# Designing a minibinder for an Enterococcus winged helix-turn-helix protein

The target is a winged helix-turn-helix domain-containing protein from Enterococcus.

Target sequence: MEQQPLDFVMTLRIKRKEVFFGPGVVTVMELIDKTGSLSGAAKEMGMSYNKAWRILQKAEAEWGRPLIESNVGGASGGGSRLTPAGRSLLEAYKDFHEMAKQDLAKRFTESFHELLVEVEAEEKYS

Starting binder sequence: SKERFFAYLDALSALVAKYAGSLSDEAKEQFGALLEEMNSIINAEEYDESAAGKVIDRFAHLSKENGPAMLADFLAIMEEHD

Structure prediction before any mutation:
């Protein structure tokens, strides 16, 4: 059985003075969309409520706007949802991540070309 | 879980009582409604985990609106019972 193709992963995080937005914050925000609450998001991640709260608090403080809102609609009994600013930031991050990954994929192939040729040749004679 | 949510109800009731002297009449009414909703969740025929999570979030929000001390105490309760 042949080895899996060589590939890369990247971790992309956004900062002002401090890092405040990246894969962890994205996951919390997406799970709030799915579950309707920070409590539900924390549970799905296997994370304490307070840790999830602090992740969002730091992101909101560094960004300068609320990313999550609660009880904005009144009597519906809703928990939490993304603010328009939060959804815009999330979408901008996802677009940036995808574009960066595509650019790096080209660079990865260029940088590892000779090594990949050598690995494939050795598998033939194994 | 239902057991952890029941513990939250006891602790959060005590939290509201601790701040009762400084809460506005409107805030007291809002916290009272939240505590009633928590009791309804506990007494329902089937435990609704989603509703439980949402009421916790609303408690956090209302605590934050009523000052940093109340929010800090709310978060301490969550930490203690987590």

All structures and binding outcomes described here are computed, not measured.

## Helix 4 and the edge of helix 3

What does Phe74→Trp do in the binder's fourth helix?

It makes a far poorer predicted binder than the starting design, which remains the current lead. Phe74 rests against the target's Tyr49, whereas with Trp74 the binder cannot be placed reliably on the target. The larger double ring probably does not fit the space that phenylalanine fills.

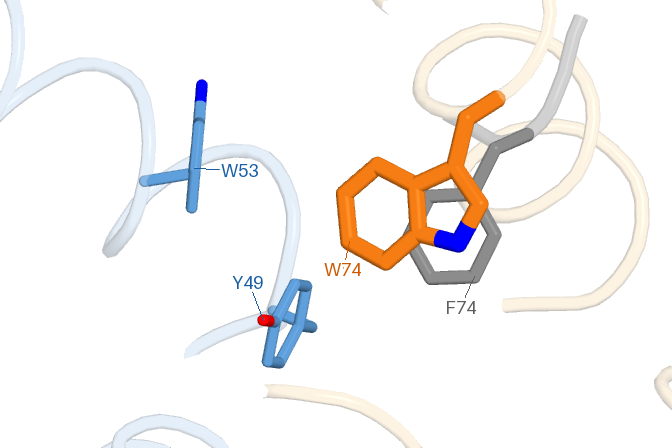
Phe74→Trp beside target Tyr49 and Trp53, with the old side chain in gray, the new one in orange and target residues in blue. Here and below, any dashes link polar atoms that lie close in one sampled model; some don't hold up in repeat predictions, and the text doesn't count them.

Does Ser50→Ala, in helix 3, make a difference?

The design scores about level with the current lead and is not kept. Ser50 only grazes the target's Thr35, and alanine has no lasting partner, so the hydroxyl seems dispensable. Binder Arg58 also loses touch with target Asn71, at no evident cost.

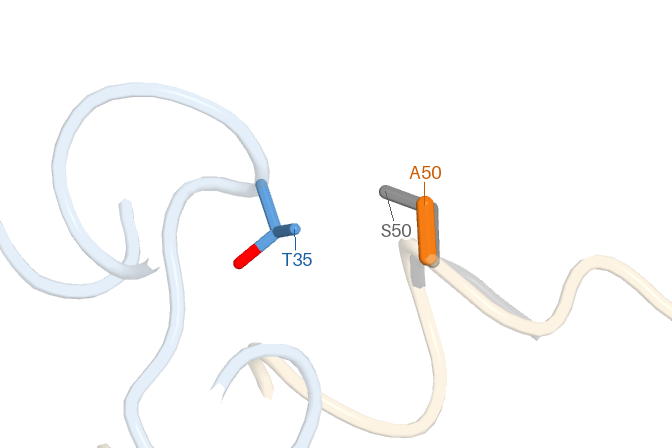
Ser50→Ala near target Thr35.

How does Leu75→Lys fare in helix 4?

It scores far below the current lead. Leu75 lies against the target's Asn50 and Trp53, and its backbone hydrogen-bonds to Asn50. With lysine, no dependable bound arrangement emerges. A charged, flexible side chain is probably a poor substitute for a compact, greasy one beside the tryptophan ring.

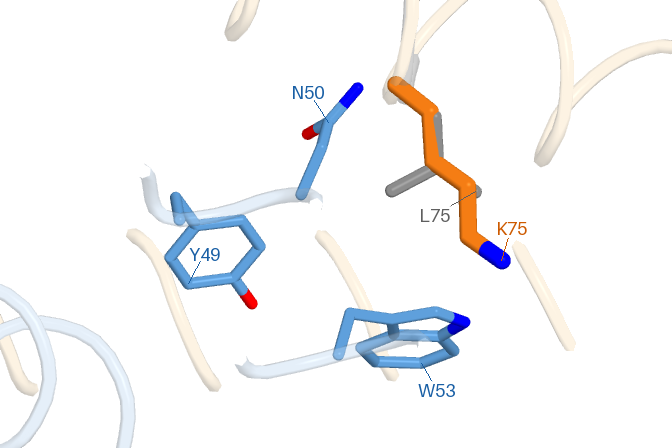
Leu75→Lys, overlaid on the earlier design's pose, with target Tyr49, Asn50 and Trp53.

What about Leu75→Glu + Glu79→Phe in the same helix?

This is a much poorer predicted binder, and the starting design stays ahead. The pair removes both the leucine beside target Trp53 and the glutamate that hydrogen-bonds to target Asn50, leaving the binder's placement uncertain. Charge at position 75 may again be the trouble, but the two effects cannot be separated.

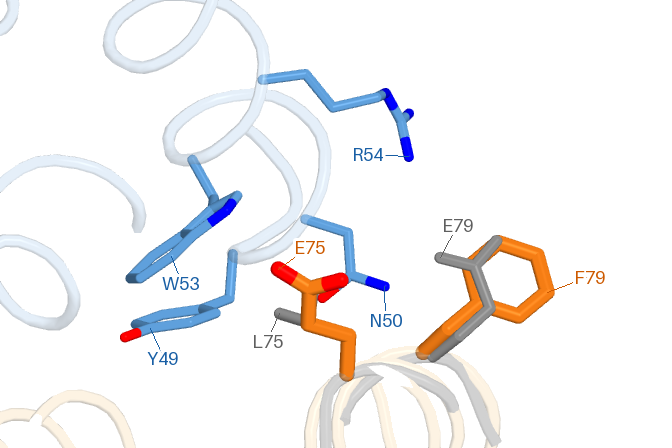
Leu75→Glu + Glu79→Phe, overlaid on the earlier design's pose, with target Tyr49, Asn50, Trp53 and Arg54.

## Along helix 3

What comes of Gly53→Leu + His61→Phe, both in helix 3?

The design is a better predicted binder and becomes the current lead. Gly53 only brushes the target's Ser37 and Ser39, while Leu53 rests on Ser39 and Gly40 and makes a backbone hydrogen bond to Ser39. His61 touches target Ser70, but Phe61 also reaches Trp53, Ile68 and Glu69. A nonpolar ring plausibly suits this partly hydrophobic patch between helix and strand, though this comparison cannot divide the credit.

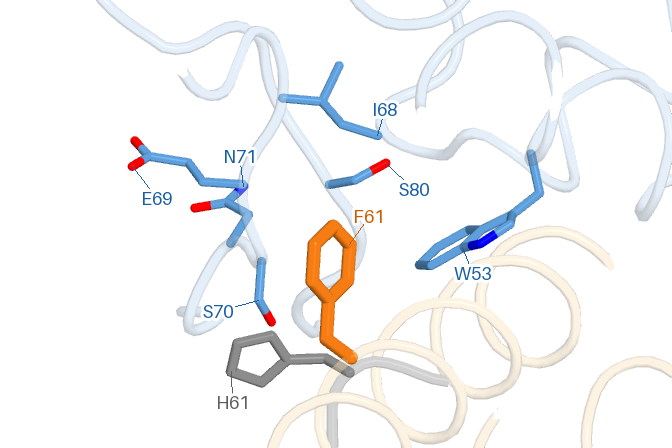
His61→Phe among target Trp53, Ile68, Glu69 and Ser70.

How does reversing a charge in helix 3 with Arg58→Glu turn out?

Predicted binding is about the same, so the current lead keeps arginine. Either side chain lies against Gly78 in a target loop, suggesting that the charge matters little. Elsewhere, binder Lys54 and Asp57 gain hydrogen bonds to target Gly79 and Tyr49 respectively, and binder Glu79 switches its hydrogen bond from Asn50 to Ser48, with no net benefit.

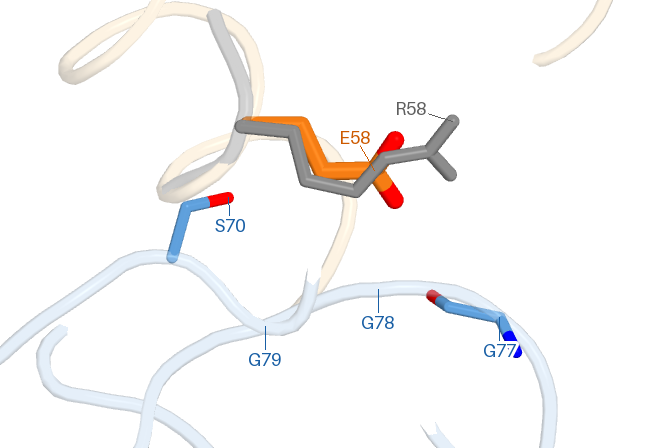
Arg58→Glu beside target Ser70, Gly77, Gly78 and Gly79.

## The binding face and the helices behind it

What is the effect of Ala17→Glu in helix 1?

It scores above the current lead and is carried forward. Neither residue keeps any contact with the target, so the contacts do not explain the gain. An effect on the binder's own fold or overall charge is possible.

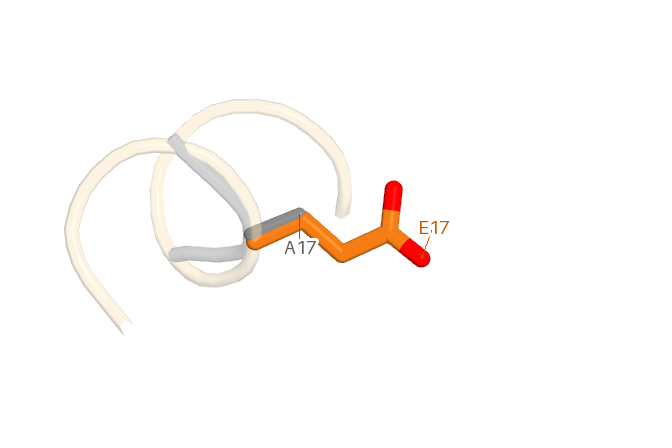
Ala17→Glu, with no target residue near enough to draw.

Where does Leu53→Phe + Leu75→Gln, spanning helices 3 and 4, leave the design?

It is a poorer predicted binder, and both replacements are dropped. Phe53 keeps leucine's contacts with target Ser39 and extends over Gly40 and Lys43. Gln75 holds on to target Asn50 but gives up leucine's packing against Tyr49 and Trp53. Losing that hydrophobic contact may outweigh anything the new ring adds, although neither replacement is tested alone.

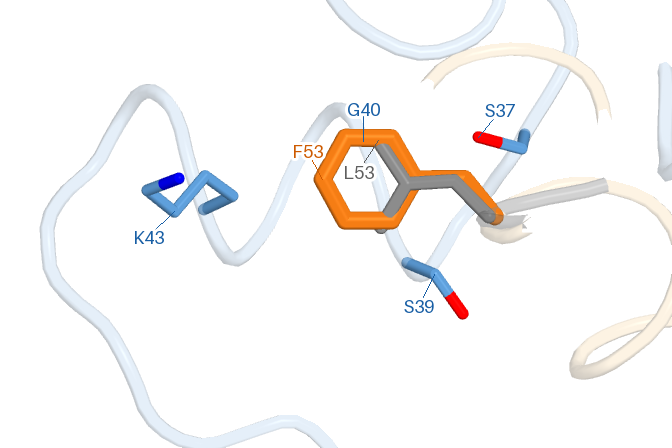
Leu53→Phe with target Ser37, Ser39, Gly40 and Lys43.

What happens with Phe6→Ala in helix 1?

The result is a better predicted binder, which takes over as the current lead. Position 6 has no persistent contact with the target before or after, so the interface offers no explanation. Removing the bulky ring might alter how the binder's helices settle together.

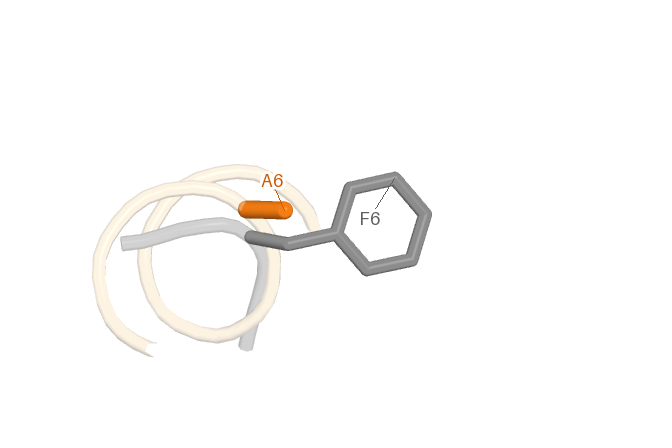
Phe6→Ala, with no target residue within drawing range.

Does Leu71→Ile + Glu79→Gln, in helix 4, change predicted binding?

Hardly, and the current lead stands. Isoleucine meets the target's Trp53 as leucine does, and glutamine preserves glutamate's hydrogen bond to target Asn50. Position 71 appears to accept a differently branched hydrophobic residue, and position 79 seems not to need a negative charge.

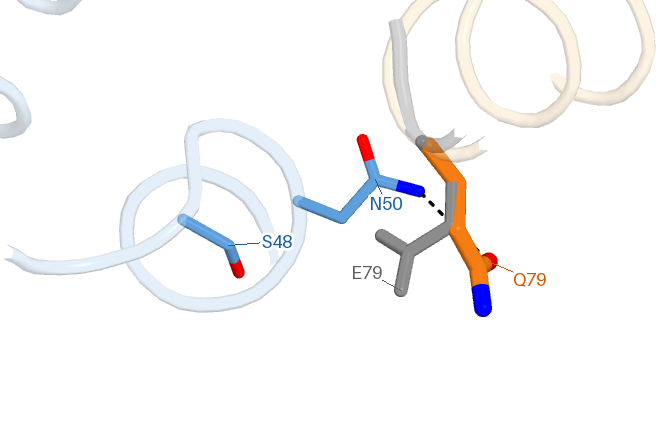
Glu79→Gln next to target Ser48 and Asn50.

How does Asp10→Thr + Gln30→Lys + Leu53→Gly, spread over helices 1, 2 and 3, compare?

It scores above the current lead, and all three replacements are kept. Positions 10 and 30 have no stable target partners in either form. Returning to Gly53 trades leucine's packing on target Ser39 and Gly40 for a faint touch on Ser37 and Ser39. Meanwhile, binder Asp57 gains a hydrogen bond to target Tyr49, and binder Glu79 gains one to Ser48 and settles against Asn50.

No single replacement can claim the gain. Still, Leu53 is evidently dispensable here, which hints that Phe61 is the useful half of their earlier pairing.

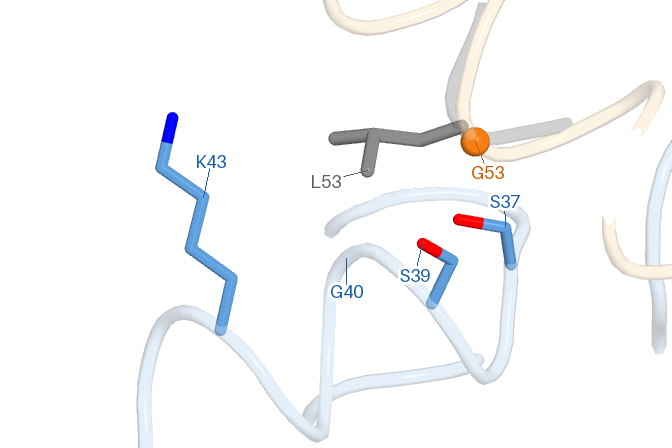
Leu53→Gly with target Ser37, Ser39, Gly40 and Lys43.

## Helices 3 and 4 at the target's aromatic rings and glycine loop

What follows from Phe61→Leu in helix 3?

The design scores far below the current lead, so phenylalanine stays. Its ring spans the target's Trp53, Ile68, Glu69 and Ser70, while leucine scarcely reaches Ser70. Binder Asp57 also loses contact with target Gly79, though binder Ile56 picks up Ser39. Hydrophobicity alone seems insufficient: given histidine's limited contacts too, the patch appears to favor a broad, flat, nonpolar ring.

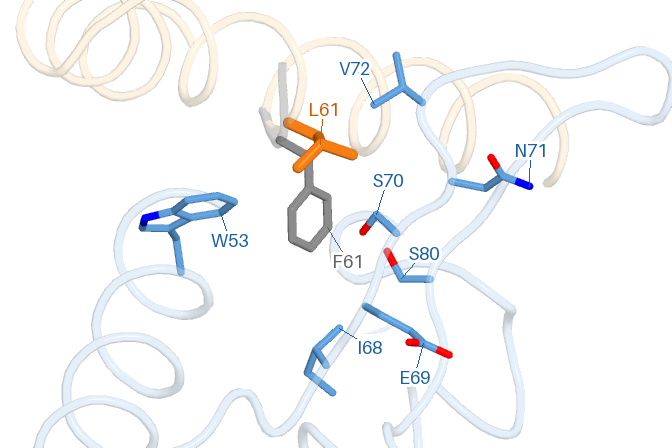
Phe61→Leu among target Trp53, Ile68, Glu69 and Ser70.

How does a shorter side chain in helix 3, Arg58→Thr, perform?

It roughly ties with the current lead and is not adopted. Arg58 lies along target Gly77 and Gly78 and hydrogen-bonds to the Gly78 backbone, whereas threonine bonds to the backbone of Gly79. Binder Lys54 adds a backbone bond to Gly79, while binder Glu79 loses its bond to Ser48. Glycines leave their backbone accessible, which may let quite different polar residues find a partner.

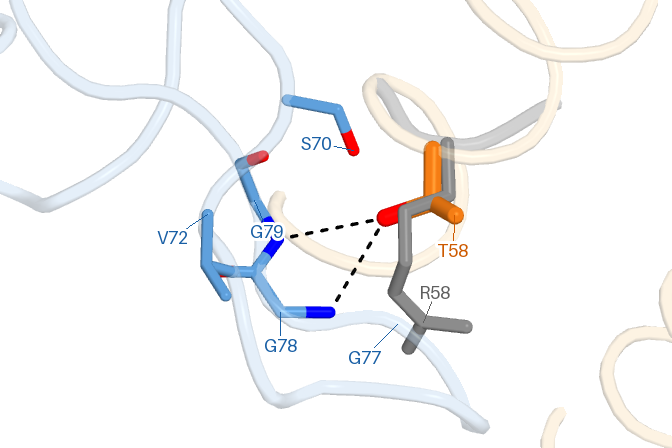
Arg58→Thr beside target Gly77, Gly78 and Gly79.

And Arg58→Asn + Ala60→Thr, in the same helix?

This is a comparable predicted binder, leaving the current lead in place. Asn58 likewise exchanges arginine's contacts for a hydrogen bond to the target's Gly79 backbone. Thr60 retains alanine's contacts with target Tyr49 and Trp53 and adds a hydrogen bond to Tyr49, but binder Phe74 and Leu75 both lose touch with that tyrosine. The polar gain and the packing losses may cancel.

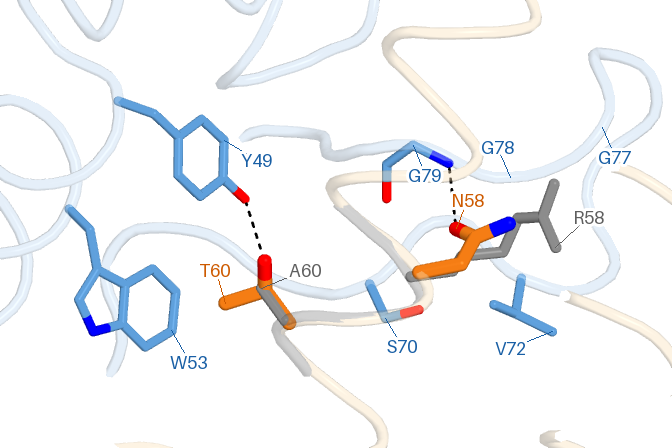
Arg58→Asn + Ala60→Thr with target Tyr49, Trp53 and Gly77 to Gly79.

What does Lys54→Ser + Leu75→Trp + Glu79→Ser do across helices 3 and 4?

It gives a far poorer predicted binder and is set aside. Lys54 stretches over target Gly36, Gly78 and Gly79, while serine offers only a hydrogen bond to the Gly78 backbone. Trp75 still meets target Tyr49, Asn50 and Trp53 but lacks leucine's backbone bond to Asn50. Ser79 bonds to target Asn50, where glutamate bonds to Ser48. Lost packing at position 54 or excess bulk at 75 could contribute, but the cause is not isolated.

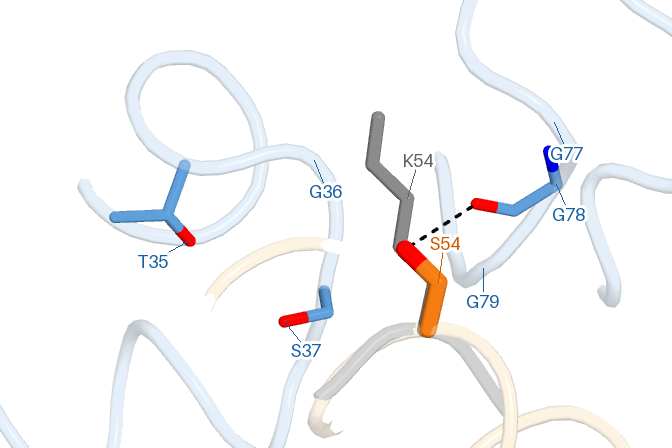
Lys54→Ser near target Gly36, Gly78 and Gly79.

How does Lys54→Tyr + Ala60→Leu + Leu75→Tyr fare in those helices?

It scores below the current lead and is not kept. Tyr54 covers the same target glycines as lysine, adds Ser37 and hydrogen-bonds to the Thr35 backbone. Leu60, like alanine, touches target Tyr49 and Trp53. Tyr75 keeps the backbone bond to target Asn50 and gains a hydrogen bond to Trp53, but no longer packs against Tyr49 or Asn50. Binder Leu71 also parts from Trp53. The larger side chains may together disturb the fit of helix 4, despite their new hydrogen bonds.

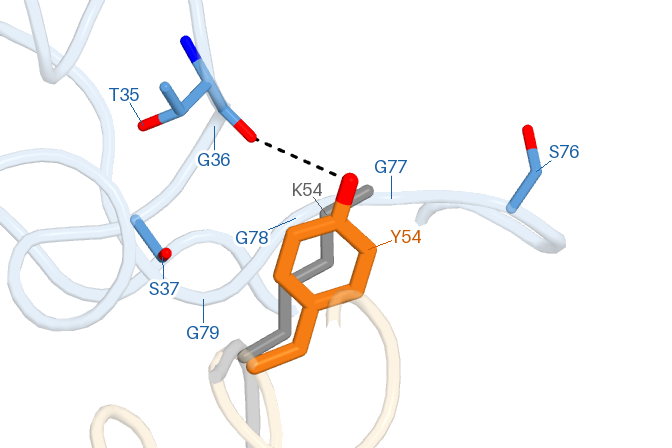
Lys54→Tyr near target Thr35, Gly36, Ser37, Gly78 and Gly79.

## The whole interface

Which design comes out on top?

The best carries Phe6→Ala + Asp10→Thr + Ala17→Glu + Gln30→Lys + His61→Phe, with position 53 back at glycine. It is a far better predicted binder than the starting design, and its interface is modelled with confidence. Of its replacements, only Phe61 steadily touches the target.

Final binder sequence: SKERFAAYLTALSALVEKYAGSLSDEAKEKFGALLEEMNSIINAEEYDESAAGKVIDRFAFLSKENGPAMLADFLAIMEEHD

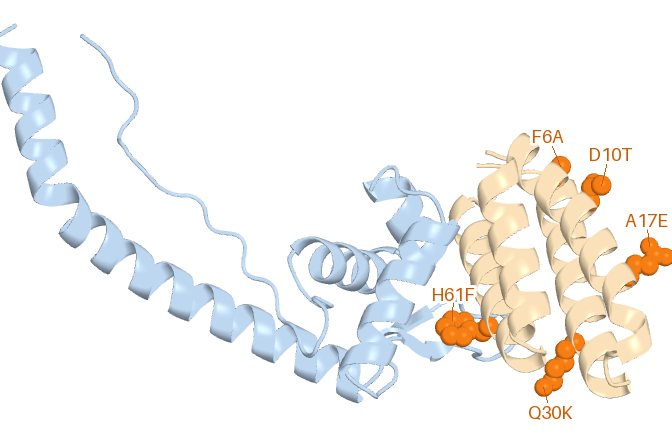
The final complex, with the target in pale blue, the binder in pale orange and side chains that differ from the start as orange spheres.

What does this target want from a binder?

The predictions favor a closely fitted hydrophobic surface around the target's Tyr49 and Trp53, supplied by helices 3 and 4. The clearest preferences in the binder are phenylalanine at 61, reaching from Trp53 to the neighboring strand, phenylalanine at 74 against Tyr49, and leucine at 75 touching both rings. Binder Ile56, Ala60, Leu71 and Met78 complete this surface, with threonine tolerated at 60 and isoleucine at 71 in the pairs tried.

Around it, the modelled contacts involve mostly polar residues. Binder Asp57 hydrogen-bonds to target Tyr49, Ser80 and the backbone of Leu38 and Ser39, and binder Glu49 forms a salt bridge with target Lys43, though neither is tested by replacement. Binder Lys54 lies across the target's loop glycines. Position 58 accepts varied polar side chains, 79 accepts glutamate or glutamine, and 53 can remain glycine.

The predictions disfavor leucine at 61, tryptophan at 74 and lysine at 75. Every other design that replaces Leu75, whether with a charged, polar or aromatic residue, also scores lower, although each carries additional replacements. Extra hydrogen bonds do not reliably improve predicted binding, whereas replacements away from the interface can, for reasons the contacts do not reveal.